# Designing a minibinder for a bacterial iron-sulfur subunit

The target is the iron-sulfur subunit of a bacterial ubiquinol-cytochrome c reductase: MQDKDKTRRKVLIGLTSAVGLSGLPFAATPFIAAWNPSAKAKAAGAAVKLDVSKMQYGQQIQVSWRKQPVFIVRHTEESIASLDLALPKLADPNSDQIEEPYRGLNPSRSKSPEYSVFSGVCTHLGCAPKYFPEIEPKPWDATWNGGFFCPCHGSMFDIVGRVFKGVPAPTNLIVPPHMFDGSILTIGEDKEL

The starting design is a 63-residue minibinder: DEEYSALVIYKDGSYDYYILQRIGDKFYVLDKIQKAKLFEEYEYVSDVYNEDGDLVFIYKPKQ

A model of the two together, with the target as the first chain:
């Protein structure tokens, strides 16, 4: 029996202690180190390469390509099998309103059945959507089946970046050209396109 | 000094939308706010886990 409505301390966040350096150093350090490519790979416009074999199942990571975030998600078999649950909620399930380079190839919208690769730039006003992989009720969707929530204006996307009906974002997240060579993902280049 | 708002998701999965007051380096809950009003009148700033492990999305008034 919590008195959440009467206590000011429920949302208490100290700028000097909770938000700064002490709040995130261990959680953020391995993630940053894992996706931070060498200086030789950071040239503007250059393709970005990374070894995705180190990703945990269900993990989402981010890399920078053309100065924009690109999300990479390693799906579980369970999460891929759950994609049909999102279909009734989707505004453009076949990505008819955008350029879709790998249409019909994999449910992931990518060249890999296991990995999705798409822009981390919300198609509404350019905020970064946040990954919530859990299949459980959420404040923004009581029947949430995993996906991305953009906190700027409440836009929602499924786990492969397809936009929901009734949100401010007008289109699916953009899939860039990419290719896989074993576990090495190259973003920004595809010899077959 | 400025009024803020938040979406707070507690560890048990419950949630609420709040108006916050910043006092020094800390934020305090003043009142609840409707979801629609938060997205209409406030813009997203950041998100953080607080000391209790709750996920807090923080918003400031639109200019």

On the target, the site takes in an N-terminal stretch around Val11 to Leu15, the strand residues Lys130, Phe132 and Phe149, and loops around Pro139 and Pro151. The binder meets it mainly with side chains from its five strands.

All structures and binding outcomes here are computed, not measured. Each step makes replacements in the parent, the best design so far, and is compared with it.

## 1. D12E + K32R + F57V

The binder's Phe57, on strand 5, packs against target Phe132, Phe149 and Pro151, while loop residues Asp12 and Lys32 make no steady contact. Could these replacements boost binding?

Result: No, predicted binding falls sharply, and no reliable pose emerges. Valine may be too small to fill this hydrophobic patch, though the loop changes could also contribute.

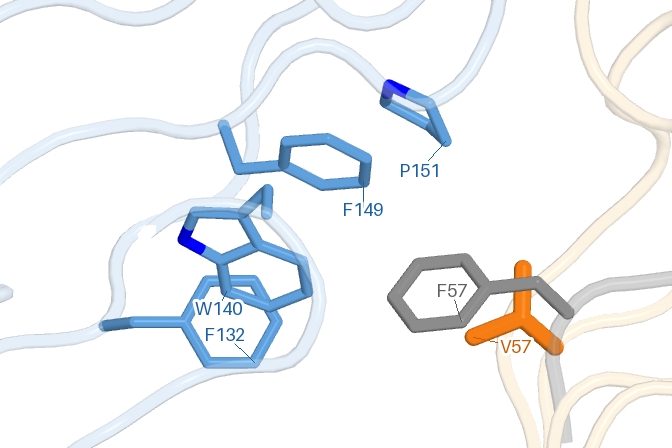
F57V laid onto the parent's pose near target Phe132, Trp140, Phe149 and Pro151, with the old side chain gray, the new one orange and target residues blue. Throughout, dashed lines are the polar contacts of just the one model drawn; only those that persist from model to model count as bonds in the text.

## 2. I33V

The binder's Ile33 sits in a loop with no lasting target contact. Does I33V leave affinity intact?

Result: Yes, predicted affinity is about the same, and the parent stays. The pose shifts and binder Asp47 now packs against target Lys130, but Val33 remains off the interface, where a lost methyl group probably matters little.

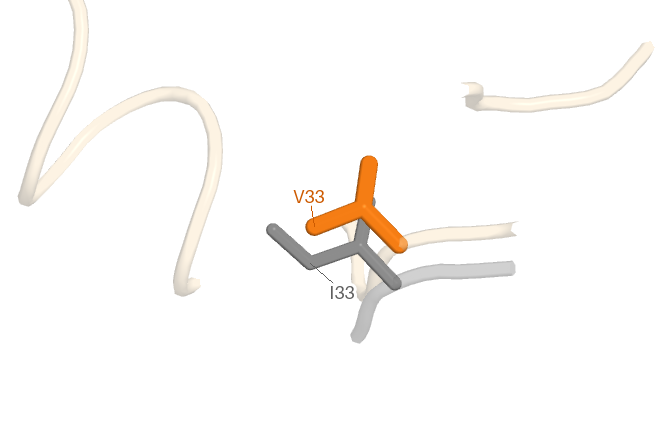
I33V, with no target residue close enough to draw.

## 3. D54L

The binder's Asp54, on strand 5, grazes target Lys10. Does D54L improve on the parent?

Result: No, predicted binding declines, and the pose becomes uncertain. Leucine may forfeit a weak attraction between the carboxylate and the lysine.

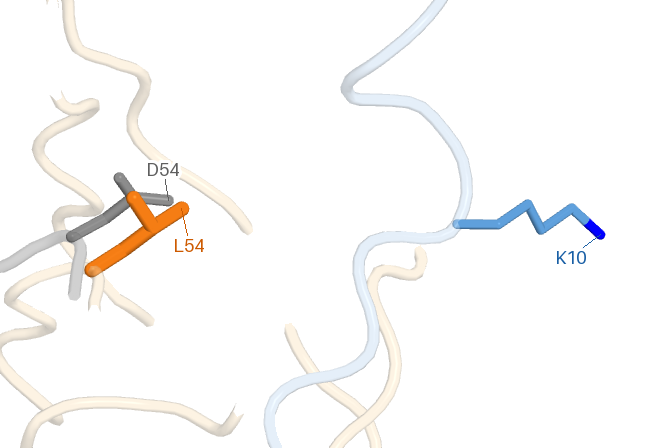
D54L beside target Lys10.

## 4. L7I + Y44R

The binder's Leu7, on strand 1, rests on target Pro139 and Trp140. Its Tyr44, on strand 4, covers target Pro151 and Cys152. Could this pair strengthen binding?

Result: No, binding is expected to be far weaker, with no dependable pose. Arginine trades a ring suited to proline for a charge near target Lys130, and isoleucine branches differently from leucine. Either could be responsible.

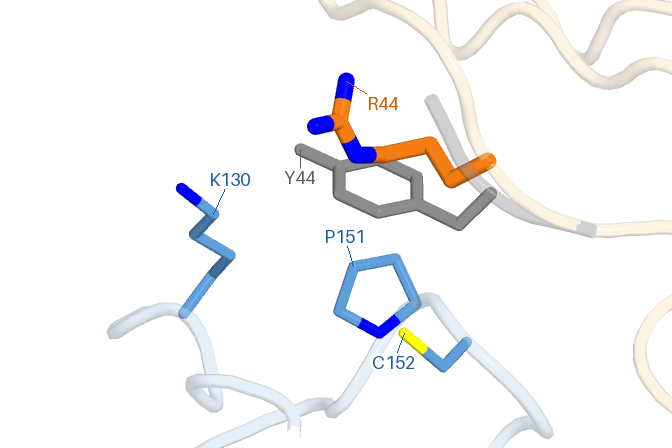
Y44R laid onto the parent's pose near target Lys130, Pro151 and Cys152.

## 5. Y15W + Y18H + L20I

All three sit on binder strand 2. Tyr15 packs against target Pro139, while Tyr18 and Leu20 only brush target Val11. Is affinity unchanged by these replacements?

Result: No, predicted affinity rises greatly, and this becomes the parent. Trp15 spans target Pro137, Lys138 and Pro139, Ile20 meets target Leu12, and His18 has no steady contact. As the pose shifts, binder Val8 and Val29 pick up Leu12, Lys26 releases it, and Tyr28 moves from Leu12 to Val11.

Tryptophan's broader ring plausibly covers the proline-rich loop better, but no variant separates the three replacements.

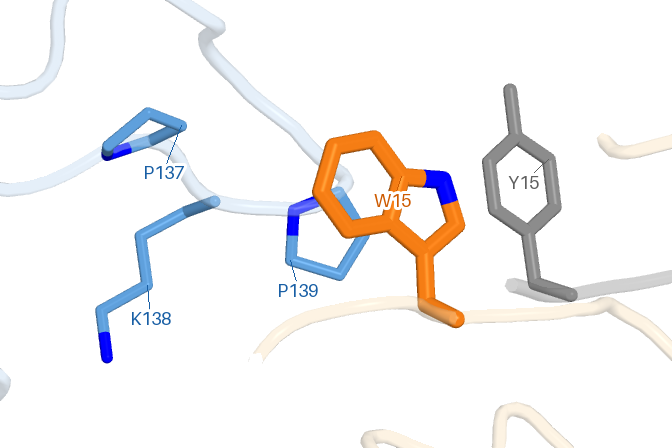
Y15W against target Pro137, Lys138 and Pro139.

## 6. A6G

The binder's Ala6, on strand 1, lightly touches target Leu12. Does A6G bind better than the parent?

Result: Yes, predicted binding improves, and Gly6 is carried forward. It makes no steady contact. In the shifted pose, target Leu12 loses its packing with binder Val8 and Ile20 and its backbone hydrogen bond with Phe27. These losses do not explain the gain.

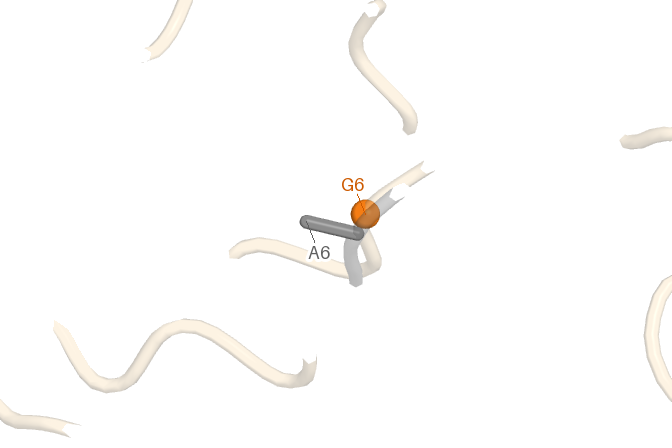
A6G, with the old binder laid onto the new pose and no target residue close enough to draw.

## 7. S46G + D47E

On binder strand 4, Ser46 has no steady contact, while Asp47 packs against target Lys130 and forms a salt bridge with it. Could this pair boost binding?

Result: No, predicted binding drops steeply. Glu47 keeps the salt bridge but not the packing, Gly46 stays out of contact, and binder Trp15 slips off target Pro137. A longer acid beside a flexible glycine may seat the binder less well.

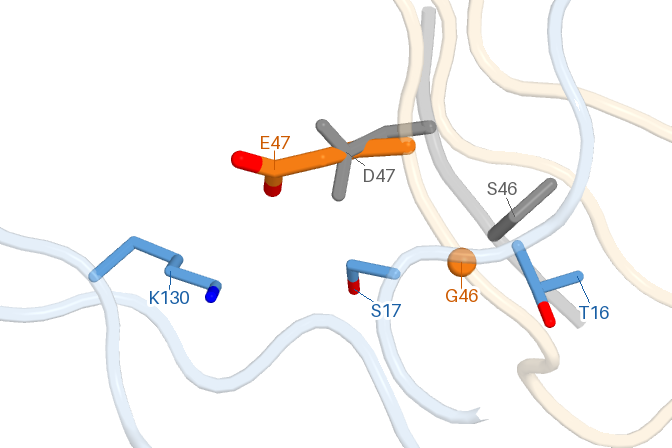
S46G + D47E near target Thr16, Ser17 and Lys130, with the old binder laid onto the new pose.

## 8. H18Y + K26Y + Q34E

The binder's His18 (strand 2), Lys26 (strand 3) and Gln34 (a loop) all lack steady target contacts. Does affinity survive these replacements?

Result: No, predicted affinity is much lower, and the binder has no convincing pose. Contacts offer no explanation, and this step cannot single out a replacement.

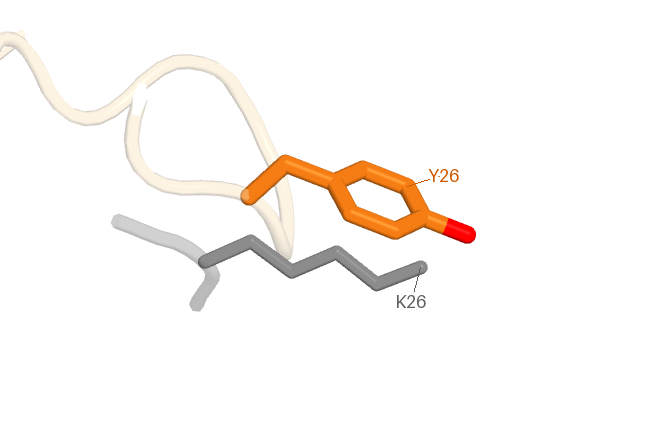
K26Y laid onto the parent's pose, with no target residue close enough to draw.

## 9. D47E

The binder's Asp47 holds target Lys130 by both packing and charge. Does D47E alone improve on the parent?

Result: No, predicted binding declines sharply. The pose moves, and Glu47 only skims target Ser17 and Lys130, without the salt bridge. In this parent, the extra methylene seems to misplace the carboxylate.

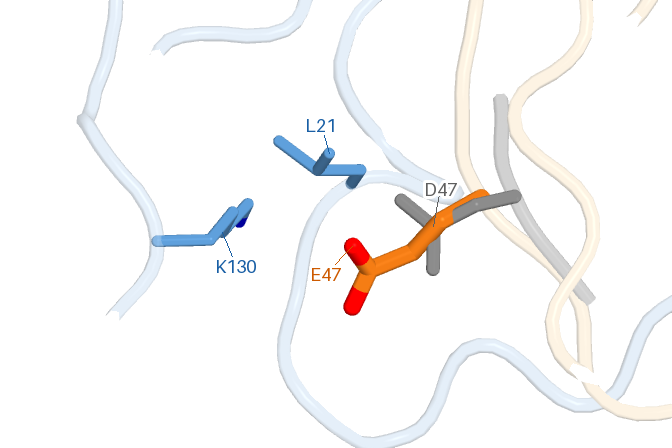
D47E near target Leu21 and Lys130, with the old binder laid onto the new pose.

## 10. K26Y + D47E

The binder's Lys26 has no steady partner, and Asp47 pairs with target Lys130. Could changing both strengthen binding?

Result: No, binding is predicted to be far weaker, and no pose is trustworthy. D47E alone already fares badly in this parent, so the part K26Y plays is unclear.

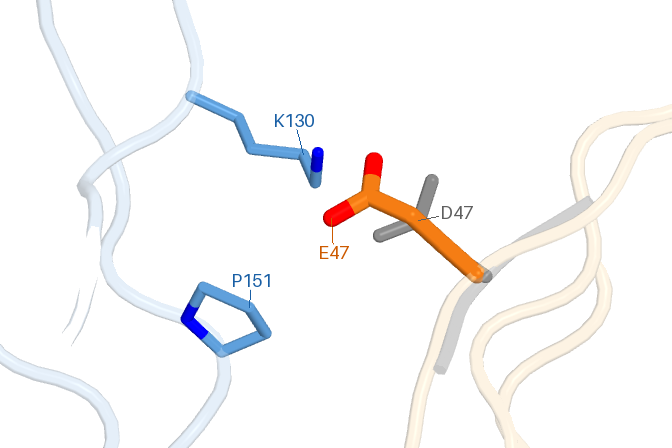
D47E laid onto the parent's pose near target Lys130 and Pro151.

## 11. K26Y

The binder's Lys26 has lacked steady contact since leaving target Leu12 in step 5. Does K26Y alone leave affinity intact?

Result: No, predicted affinity falls a long way. Tyr26 grazes target Val11 and Leu12, and binder Asn50 meets Leu12 in a shifted pose. Added bulk or lost charge might unsettle the binder, but the contacts give no clear cause.

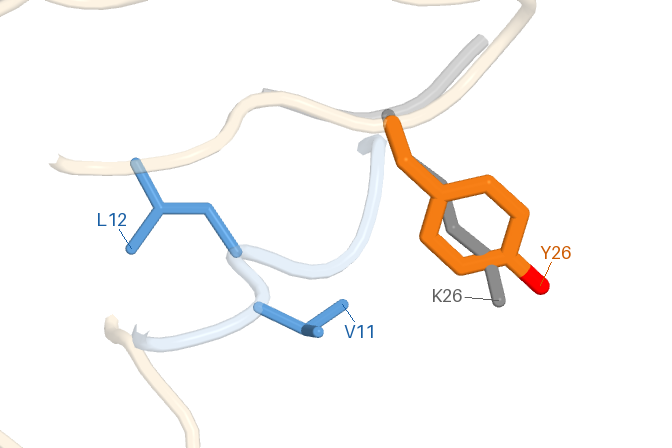
K26Y near target Val11 and Leu12, with the old binder laid onto the new pose.

## 12. A36P + D47E

The binder's Ala36 lies in a loop without steady contact, and Asp47 makes the salt bridge to target Lys130. Does this version bind better than the parent?

Result: Yes, predicted binding improves, and both replacements enter the new parent. Glu47 keeps both the packing and the salt bridge, and the shifted pose brings binder Ile9 onto target Phe132.

Pro36 makes no steady contact, but it may stiffen its loop and favor a pose that suits the longer acid. That would fit the contrast with step 9, although A36P is not tested alone.

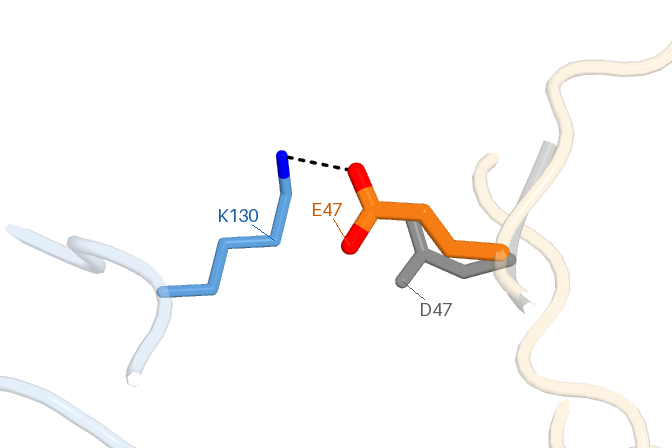
D47E beside target Lys130, with the old binder laid onto the new pose.

## 13. R22K

The binder's Arg22, on strand 2, has no lasting target contact. Could R22K boost binding?

Result: No, predicted binding stays about level, so the parent is kept. The pose shifts, but Lys22 also stays off the interface, where either positive side chain seems to serve.

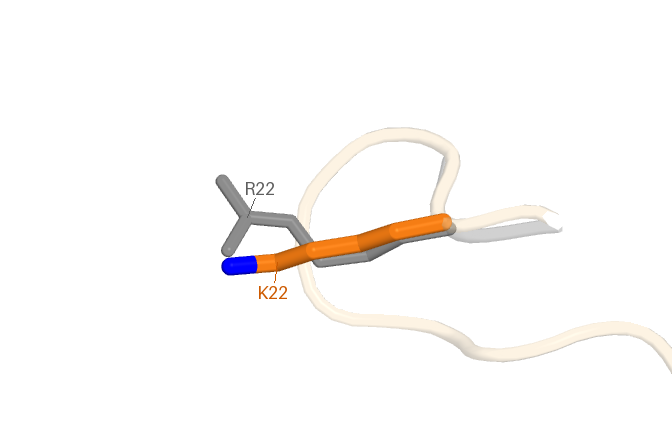
R22K, with no target residue close enough to draw.

## 14. R22K + K26Y + S46G

The binder's Arg22, Lys26 and Ser46, all on strands, make no steady target contacts. Does affinity hold when they change together?

Result: No, predicted affinity plunges, with no reliable pose. R22K alone is roughly neutral, so suspicion falls on K26Y, given step 11, and perhaps on S46G, since glycine tends to destabilize strands.

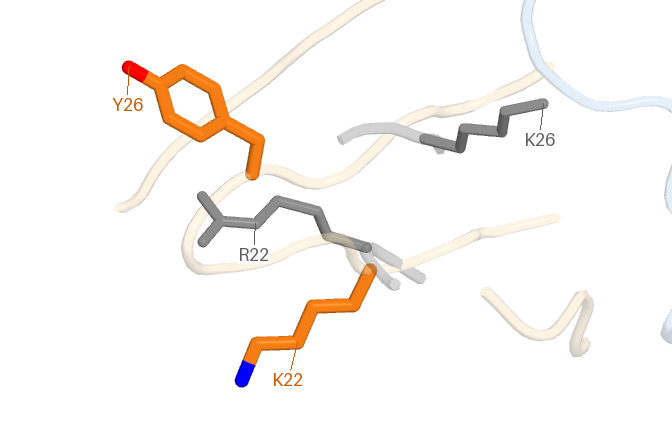
R22K and K26Y laid onto the parent's pose, with no target residue close enough to draw.

## 15. K26Y

The binder's Lys26 still lacks a steady partner in the parent carrying Pro36 and Glu47. Does K26Y improve binding here?

Result: No, predicted binding is far worse. The pose shifts, Tyr26 packs against target Leu12, and binder Phe39 reaches target Phe149. Added contacts do not explain the decline, which may again reflect bulk or lost charge.

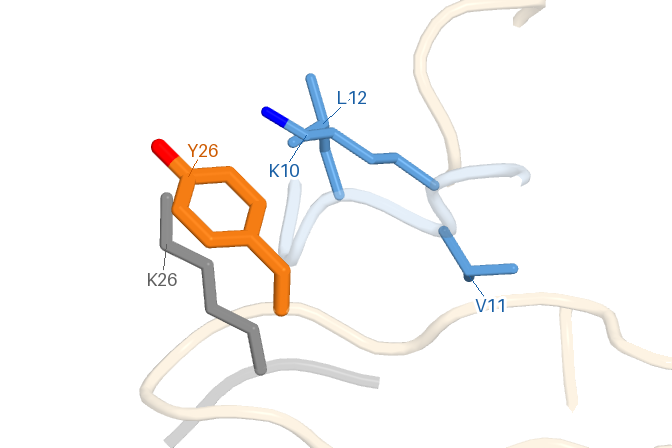
K26Y near target Lys10, Val11 and Leu12, with the old binder laid onto the new pose.

## 16. I33V

The binder's Ile33 remains in a loop without steady contact. Could I33V strengthen binding in this parent?

Result: No, predicted binding is on a par, and the parent stays. Despite a shift in pose, Val33 finds no steady partner, which probably explains the tolerance, as in step 2.

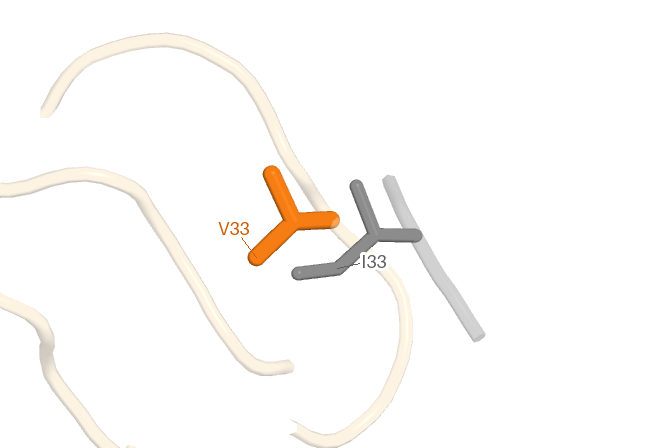
I33V, with no target residue near enough to show.

## The final design

The best design comes from step 12 and carries A6G + Y15W + Y18H + L20I + A36P + D47E. It is predicted to bind far better than the start, with a confidently modelled interface.

Its sequence is: DEEYSGLVIYKDGSWDYHIIQRIGDKFYVLDKIQKPKLFEEYEYVSEVYNEDGDLVFIYKPKQ

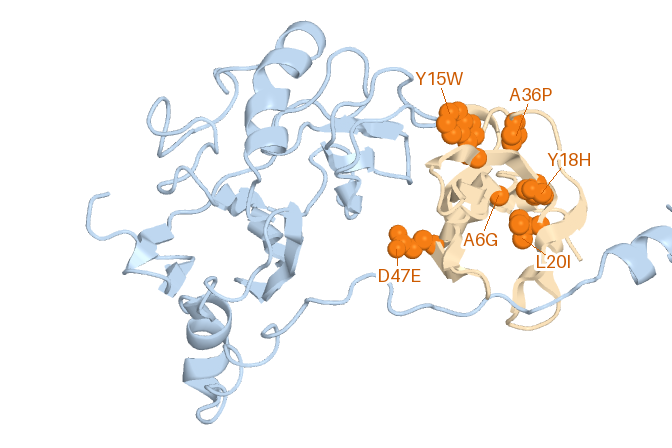
The whole final complex, with the target pale blue, the binder pale orange and side chains that differ from the start as orange spheres.

## What this target wants from a binder

The predictions favor hydrophobic and aromatic cover for the target's proline-containing loops and nearby rings. Binder Trp15 lies along target Pro137 to Pro139, while aliphatic Leu7 and Ile9 together cover Pro139, Trp140 and Phe132. Binder Leu55 and Phe57 pack against target Lys130 and Phe132, with Phe57 extending to Phe149 and Pro151. The rings of binder Phe39 and Tyr44 cover target Pro151 to Gly154, and Tyr59 hydrogen-bonds to the Pro151 backbone.

At target Lys130, the models favor a well-placed acid at binder position 47, supported by a hydrogen bond from Tyr49. Aspartate serves in the earlier parents, while glutamate fares well only alongside Pro36. Glycine is favored at binder position 6, and conservative swaps at 22 and 33 make little difference.

The predictions argue against tyrosine at binder position 26 and leucine at 54. They also caution against Val57, Ile7, Arg44 and Gly46, though these appear only in combinations. Extra contact with target Leu12 is no dependable route to better predicted binding.